Tuning a minibinder against a clostridial nucleotidyltransferase

Our target is a nucleotidyltransferase from Clostridia.

Target sequence: MFTSTLPPQGQGALELLSSAGILQDFYLAGGTALALHLGHRLSEDLDFFSPSPVDTLMLKQRLDELDDFQLLGERWGTLHGIFRGIKVSFLYYRYPLLFPLAKFRGCPVASPEDIAPMKIEAIASRGSRKDFYDLYFIAREIADVRQCLEFYRRKFAS

Starting minibinder: GESVEEIMNRPQRRQKIRRIGDDRFLVLFLFEGDEDDENAIPLVMSKDDKLTLRPSPAVEAALDLVESGEADEVVVEWDDENGRFVVREIRR

Folding the sequences together gives this model.
């Protein structure tokens, strides 16, 4: 994996969250997970996804016990904050993983093939320029646009 | 100056949608801070792509208008107040 795409402070935050057992039901996805796979850009935010509903009250308590956590927002199944200077998000995400997880510093990491449909969903809603940039690199290096649309159909069928 | 990361984080602001063939639609994606179409990202899509991607209601309406020939181009824009895309302009 391309570890230099995640700044040292982000790598440290990820390792602390993993070793504390906070990530037990979570996997890393989004731009940072993709950057670890492809090395195509720097990425700082840690976006964690769970196929099971997120107990945000318990998660908030556990994050507070690690020090240096600031809550930014909370709603059912979702918690956003800053942990040790890193933006972190914990999201309930009911859609299935289609491909095996990789691993980075004890954290499960979504494959590019699972990240592609998530980027397509982001682009279809609103999305940012970097979502298009990310999808472009997946299409060049991992799976073409037609294959990514097939992954999208499979992920969101249920 | 604005960094590459800041430019890359800009969300979509507008989409300009036109029909370019029987089953071919051009969507230009424009981002906050874009002053004209020079920095737009083009995407050509088909009817099947429209059904697969589940676009917003404003984009669906725009695609229907250009498909029927009622419009040559439709502009949808992000409405900050309501947090959704809306049809901003219908061009003949």
């Amino acid at each position: 994996m391309f570890t230099s795409t995640l700044p040292p402070q982000g790598q440290g935050a990820l390792e602390l969250l993993s070793s504390a057992g906070i990530l037990q039901d979570f996997y890393l996805a989004g731009g940072t997970a993709l950057a670890l796979h492809l090395g195509h850009r720097l990425s700082e935010d840690l976006d964690f996804f769970s196929p099971s509903p997120v107990d945000t009250l318990m998660l908030k308590q556990r994050l507070d016990e690690l020090d240096d956590f600031q809550l930014l927002g909370e709603r059912w199944g979702t918690l956003h904050g800053i942990f040790r200077g890193i933006k972190v998000s914990f999201l309930y995400y009911r859609y299935p993983l289609l491909f095996p997880l990789a691993k980075f510093r004890g954290c499960p990491v979504a494959s590019p093939e699972d990240i592609a449909p998530m980027k397509i969903e982001a682009i279809a809603s609103r999305g940012s320029r970097k979502d298009f940039y990310d999808l472009y690199f997946i299409a060049r290096e991992i799976a073409d646009v037609r294959q990514c649309l097939e992954f999208y159909r499979r992920k969101f069928a249920s | 100056g604005e960094s590459v990361e800041e430019i890359m984080n800009r969300p979509q602001r507008r989409q300009k949608i036109r029909r370019i063939g029987d089953d071919r639609f051009l969507v230009l994606f424009l981002f906050e801070g874009d002053e004209d179409d020079e920095n737009a990202i083009p995407l050509v899509m088909s009817k099947d792509d429209k059904l697969t991607l589940r676009p917003s209601p404003a984009v669906e309406a725009a695609l229907d208008l250009v498909e029927s020939g009622e419009a040559d181009e439709v502009v949808v824009e992000w409405d900050d107040e309501n947090g959704r895309f809306v049809v901003r302009e219908i061009r003949r």

Every structure and binding effect here is predicted by computer, not measured.

We begin with N9L and F29L. Asn9, in the binder's first helix, hydrogen-bonds to the target's Lys130, while Phe29, on the second strand, rests against the target's Phe132. Predicted affinity decreases sharply, and no reliable bound structure emerges. Leucine offers neither a polar side chain nor an aromatic ring, so either mutation could be responsible. The starting design remains the incumbent, our best so far.

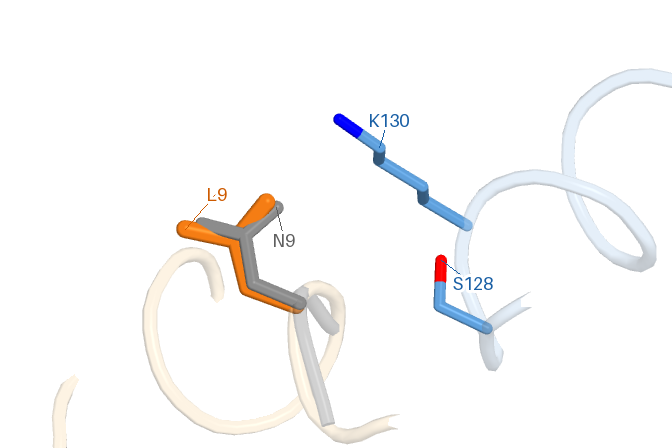
N9L near the target's Ser128 and Lys130, with the old side chain gray, the new one orange and target residues blue. Only one of the repeated predictions is pictured each time, with dashes for its possible hydrogen bonds; the description keeps to bonds found in a majority of the models.

Next come E5I and F85M. Glu5, in the first helix, has no stable partner, and Phe85, on the fifth strand, lies against the target's Arg126. The modelled interaction gets much weaker, and the binder's placement becomes uncertain. Perhaps the helix needs its charged residue, or methionine suits this spot poorly. We keep neither.

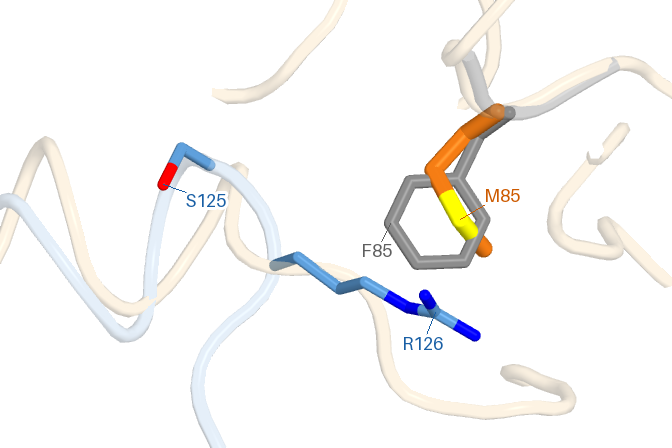
F85M overlaid on the incumbent's pose, with the target's Ser125 and Arg126.

Now consider M8L with Q12L. Met8, in the first helix, touches the target's Arg129, Lys130 and Tyr133. Gln12, in the following loop, hydrogen-bonds to the target's Ile123, Arg126 and Gly127 and leans on Phe132. Computed binding goes down steeply, leaving no trustworthy complex. Branched leucine may fit badly where these slimmer, flexible side chains lie, and the pair is dropped.

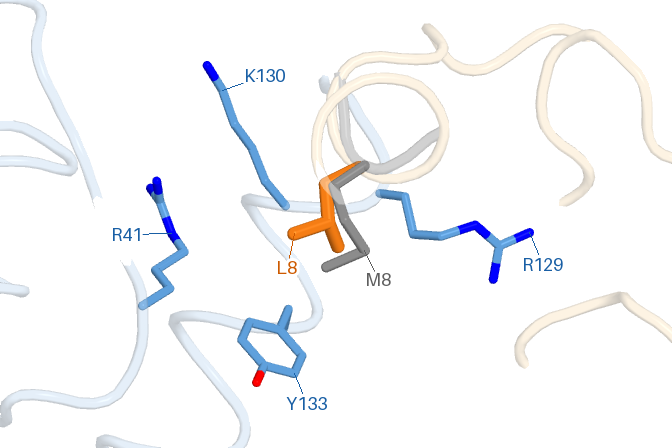
M8L with the target's Arg41, Arg129, Lys130 and Tyr133.

The next design combines R10K and F85K. The binder's loop residue Arg10 shares a backbone hydrogen bond with the target's Arg129, and Phe85 still sits against Arg126. Predicted affinity increases, making this the incumbent. Lys10 keeps the backbone bond, and Lys85 hydrogen-bonds to the backbone of the target's Ala124 and Ser125, although the binder's Gln12 leaves Phe132. Carbonyls exposed at a helix end are good partners for lysine, which may explain the gain, but the two mutations are not tested separately.

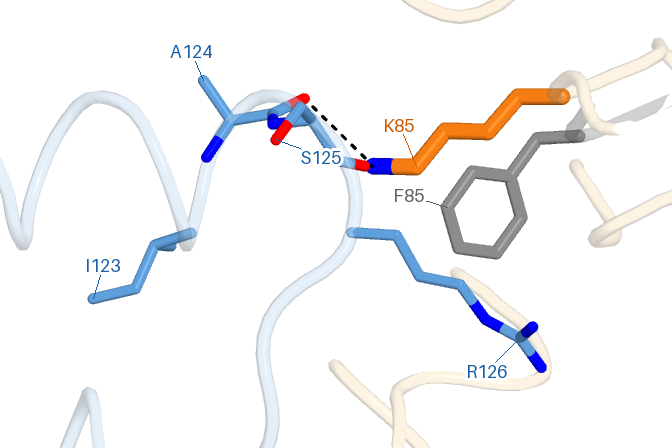
F85K with the target's Ile123, Ala124, Ser125 and Arg126.

On that background we try M8W and Q12W, replacing the binder's methionine against Tyr133 and its glutamine along the target's Arg126 loop. The modelled interaction gets far weaker. Both tryptophans preserve the old contacts, and a few new ones appear. However, the binder's Lys10 loses its bond to Arg129, and its Glu32 loses a salt bridge to Arg126. The bulky rings may push their neighbors out of position. The incumbent stays.

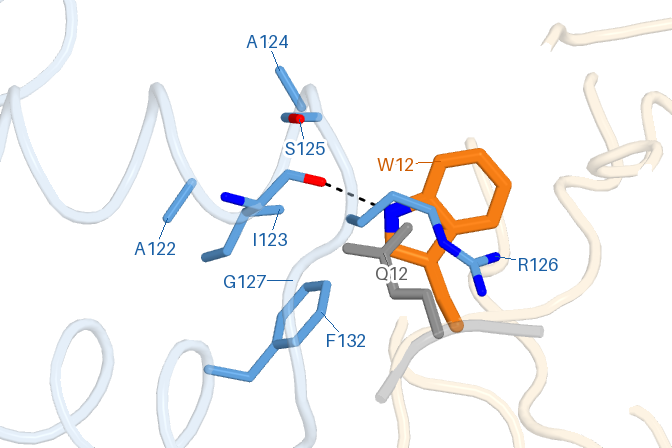
Q12W beside target residues Ala122 through Gly127 and Phe132.

D49I and R54E take us to the binder's second helix and the loop after it. Asp49 only grazes the target's Leu149, and Arg54 just brushes its Phe156. Computed binding goes down a long way, with no dependable pose. Such light contacts do not explain the loss, though removing one charge and reversing another could disturb this segment. Both are discarded.

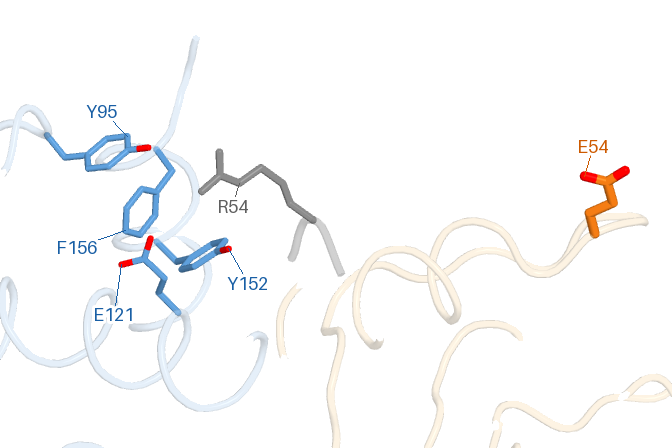
R54E overlaid on the incumbent's pose, with the target's Tyr95, Glu121, Tyr152 and Phe156.

Nearby, we pair L53I with R54P. Leu53 ends the second helix, touching the target's Tyr152 and hydrogen-bonding to it through the backbone, while Arg54 skims Phe156. Here predicted affinity decreases greatly, and the complex cannot be modelled with confidence. Isoleucine branches close to the backbone and proline restricts it, so either could reshape the turn. We keep the incumbent.

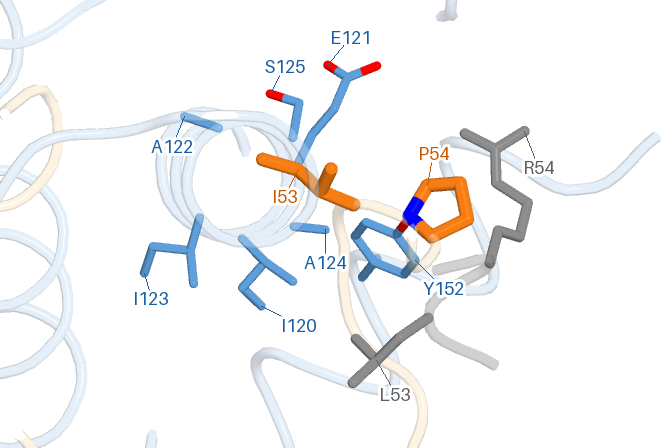
L53I and R54P overlaid on the incumbent's pose, with target residues Ile120 through Ser125 and Tyr152.

What about I7L with E32P? Ile7, in the first helix, makes only glancing contact with the target's Arg129, and the binder's loop residue Glu32 forms a salt bridge with Arg126. The modelled interaction gets considerably weaker, without a convincing docked arrangement. Proline removes the negative charge and stiffens the loop, a plausible cause, although Leu7 may contribute. Neither is retained.

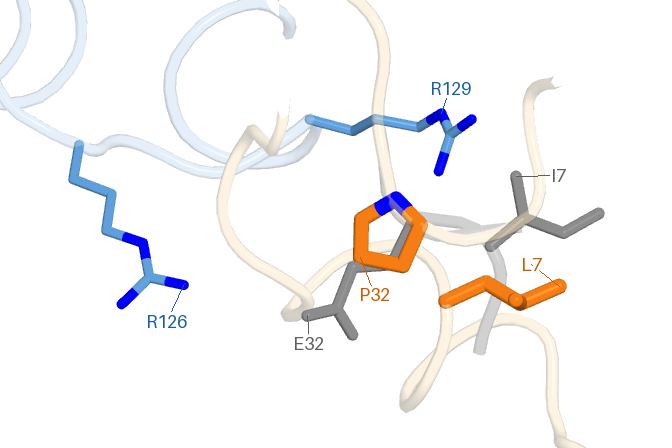
I7L and E32P with the target's Arg126 and Arg129.

We turn to K10G and F29Y. The binder's Lys10 holds the backbone bond to the target's Arg129, and its Phe29 nestles against Ile123 and Phe132. Computed binding goes down heavily, and the pose is unresolved. Glycine may leave the loop too mobile, or tyrosine may push a hydroxyl into a nonpolar patch. The incumbent stands.

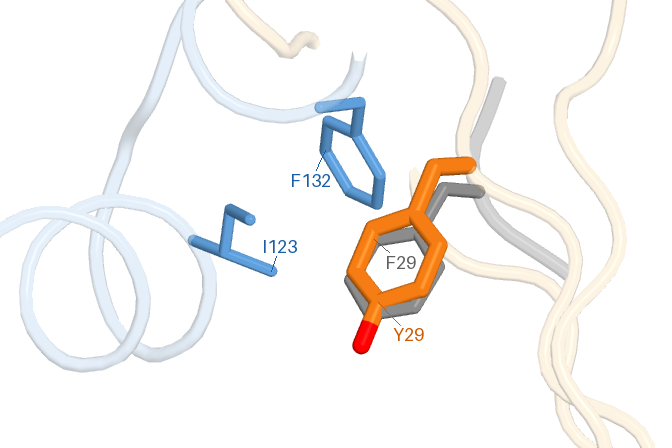
F29Y with the target's Ile123 and Phe132.

Another design brings together D34V and I41D. Asp34, in a binder loop, pairs with the target's Arg129, and Ile41, on the third strand, touches Phe132. There is a large decrease in predicted affinity, and no clear binding position. Valine cannot make a salt bridge, and aspartate is a poor neighbor for an aromatic face, so both look mismatched. We leave them behind.

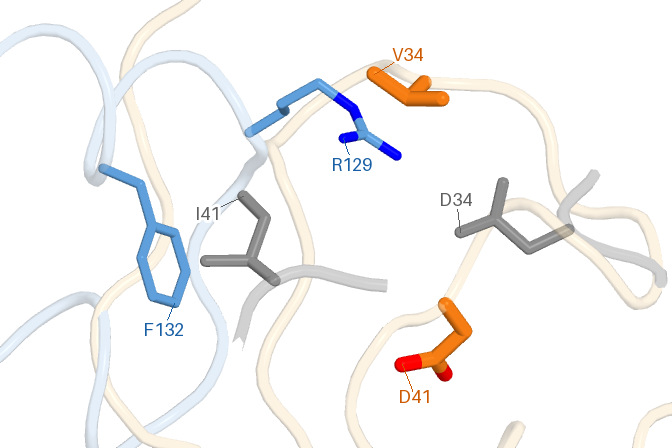
I41D and D34V overlaid on the incumbent's pose, with the target's Arg129 and Phe132.

Now we make K10R and K50Y. The first restores the original residue at the backbone bond to the target's Arg129, and the second replaces a lysine in the second helix with no lasting target contact. The modelled interaction gets much stronger, and this becomes the incumbent. Arg10 keeps the bond, and Tyr50 has no steady partner either. Elsewhere, the binder's Ile7 engages Arg129 and its Gln12 returns to Phe132, while Gln12 and Phe29 release the target's Ile123 and Leu53 loses its hydrogen bond to Tyr152. The benefit seems indirect, perhaps a reseating of the binder, and we cannot assign it to one mutation.

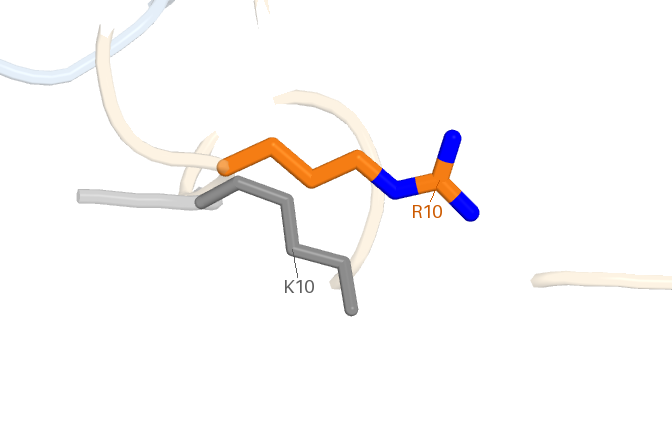
K10R, with no target residue near enough to be drawn.

From here we test P42I and D49N. Pro42, on the third strand, rests on the target's Tyr136. The binder's Asp49 now lies against Arg146 and Leu149 and forms a salt bridge with Arg153. Computed binding goes down substantially. Ile42 finds no stable partner, and Asn49 scarcely reaches Arg153. Contacts also shift around the first helix, where the binder's Ile7 and Arg10 let go of Arg129. Losing the proline's fit and the aspartate's charge probably both matter, and we set the design aside.

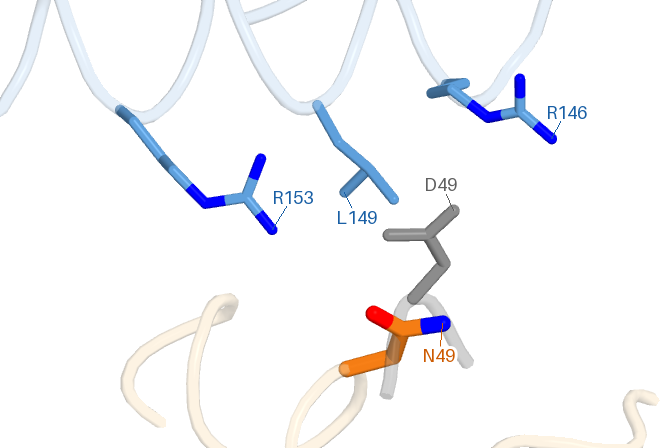
D49N with the target's Arg146, Leu149 and Arg153.

Then come N9Q and P42F, altering the binder's hydrogen-bond partner for Lys130 and its proline against Tyr136. Predicted affinity decreases markedly. Gln9 touches the target's Lys130 without the hydrogen bond, Phe42 makes no steady contact, and the binder's Ile7 again leaves Arg129. With both replacements for Pro42 losing Tyr136, the compact ring seems to suit this site better than a larger hydrophobic group. The incumbent is unchanged.

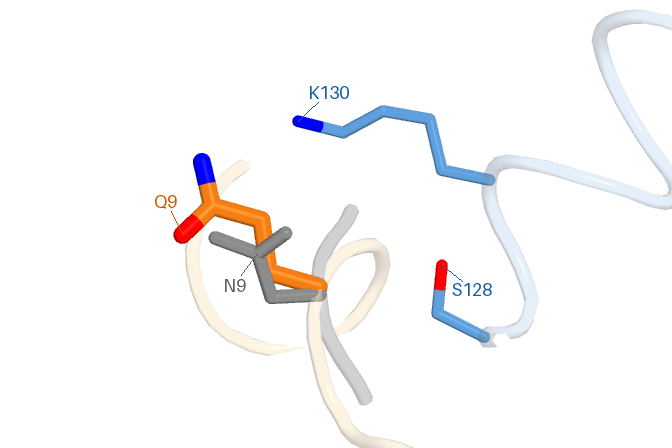
N9Q with the target's Ser128 and Lys130.

We also pair N9Q with F29L, where the binder's asparagine bonds to Lys130 and its phenylalanine meets Phe132. The modelled interaction gets a great deal weaker. Gln9 hardly touches the target's Ser128 and Lys130. Leu29 still reaches Phe132, but the binder's Ile41 and Pro42 pull away from Tyr136. Glutamine has now missed the hydrogen bond twice, suggesting that length matters, though it is never tested alone. We pass over this pair.

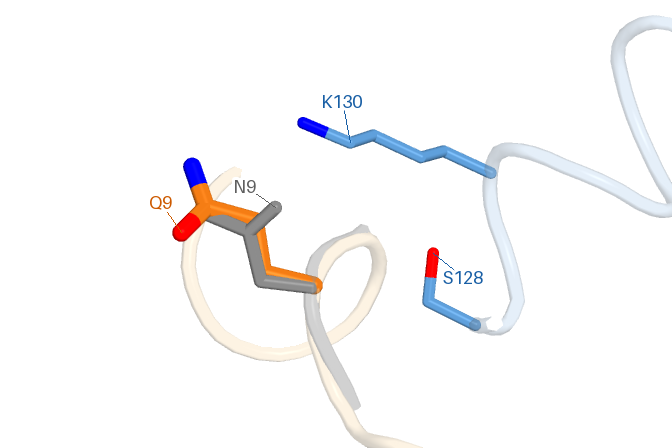
N9Q in this design, beside the target's Ser128 and Lys130.

Consider F29G with D49E. The binder's Phe29 lies on the target's Phe132, and its Asp49 pairs with Arg153. Computed binding goes down sharply, and no credible complex forms. Glycine removes the ring and may destabilize the strand, while glutamate keeps the charge but may overreach. Neither is carried forward.

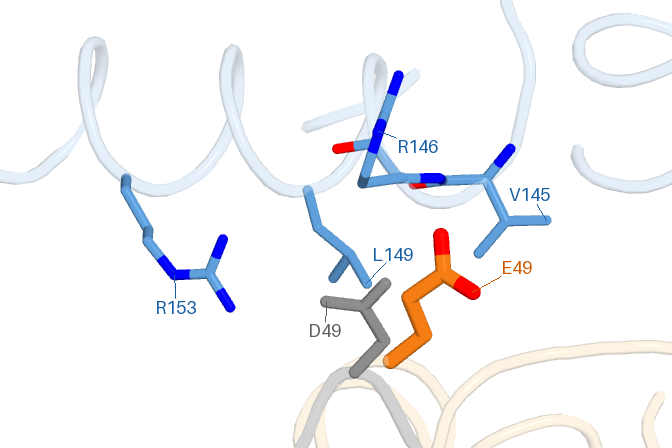
D49E overlaid on the incumbent's pose, with the target's Val145, Arg146, Leu149 and Arg153.

The best design overall is therefore the one made with K10R and K50Y. Because position 10 has reverted, it differs from the start only by K50Y and F85K. Its predicted affinity is far higher, and its interface is modelled confidently.

Final minibinder: GESVEEIMNRPQRRQKIRRIGDDRFLVLFLFEGDEDDENAIPLVMSKDDYLTLRPSPAVEAALDLVESGEADEVVVEWDDENGRKVVREIRR

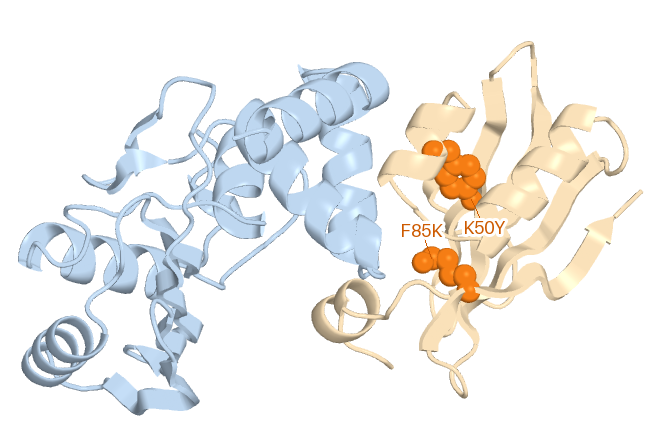
The whole final complex, with the target pale blue, the binder pale orange and the side chains that differ from the start as orange spheres.

So what does this target want? The predictions favor a binder that follows the target's Arg126 to Lys130 stretch with backbone hydrogen bonds, using flexible Met8, short polar Asn9, Arg10 and slender Gln12. They favor acids at binder positions 32, 34 and 49, facing the target's Arg126, Arg129 and Arg153. The target's Phe132, Tyr133 and Tyr136 are best covered by nonpolar side chains, here aromatic Phe29 and Phe31, Ile41 and compact Pro42, while the binder's Leu53 rests on Ile120, Ile123 and Leu135. Tyr50 and Lys85 belong in the preferred combination, though neither holds a steady target contact in the final model.

Since mutations always come in pairs, each positional rule is an inference. With that caution, the predictions argue against neutralizing those acids, putting charge against Phe132, replacing Asn9, Phe29 or Pro42 even with similar residues, crowding positions 8 and 12 with branched or bulky groups, and introducing glycine or proline into the contact loops.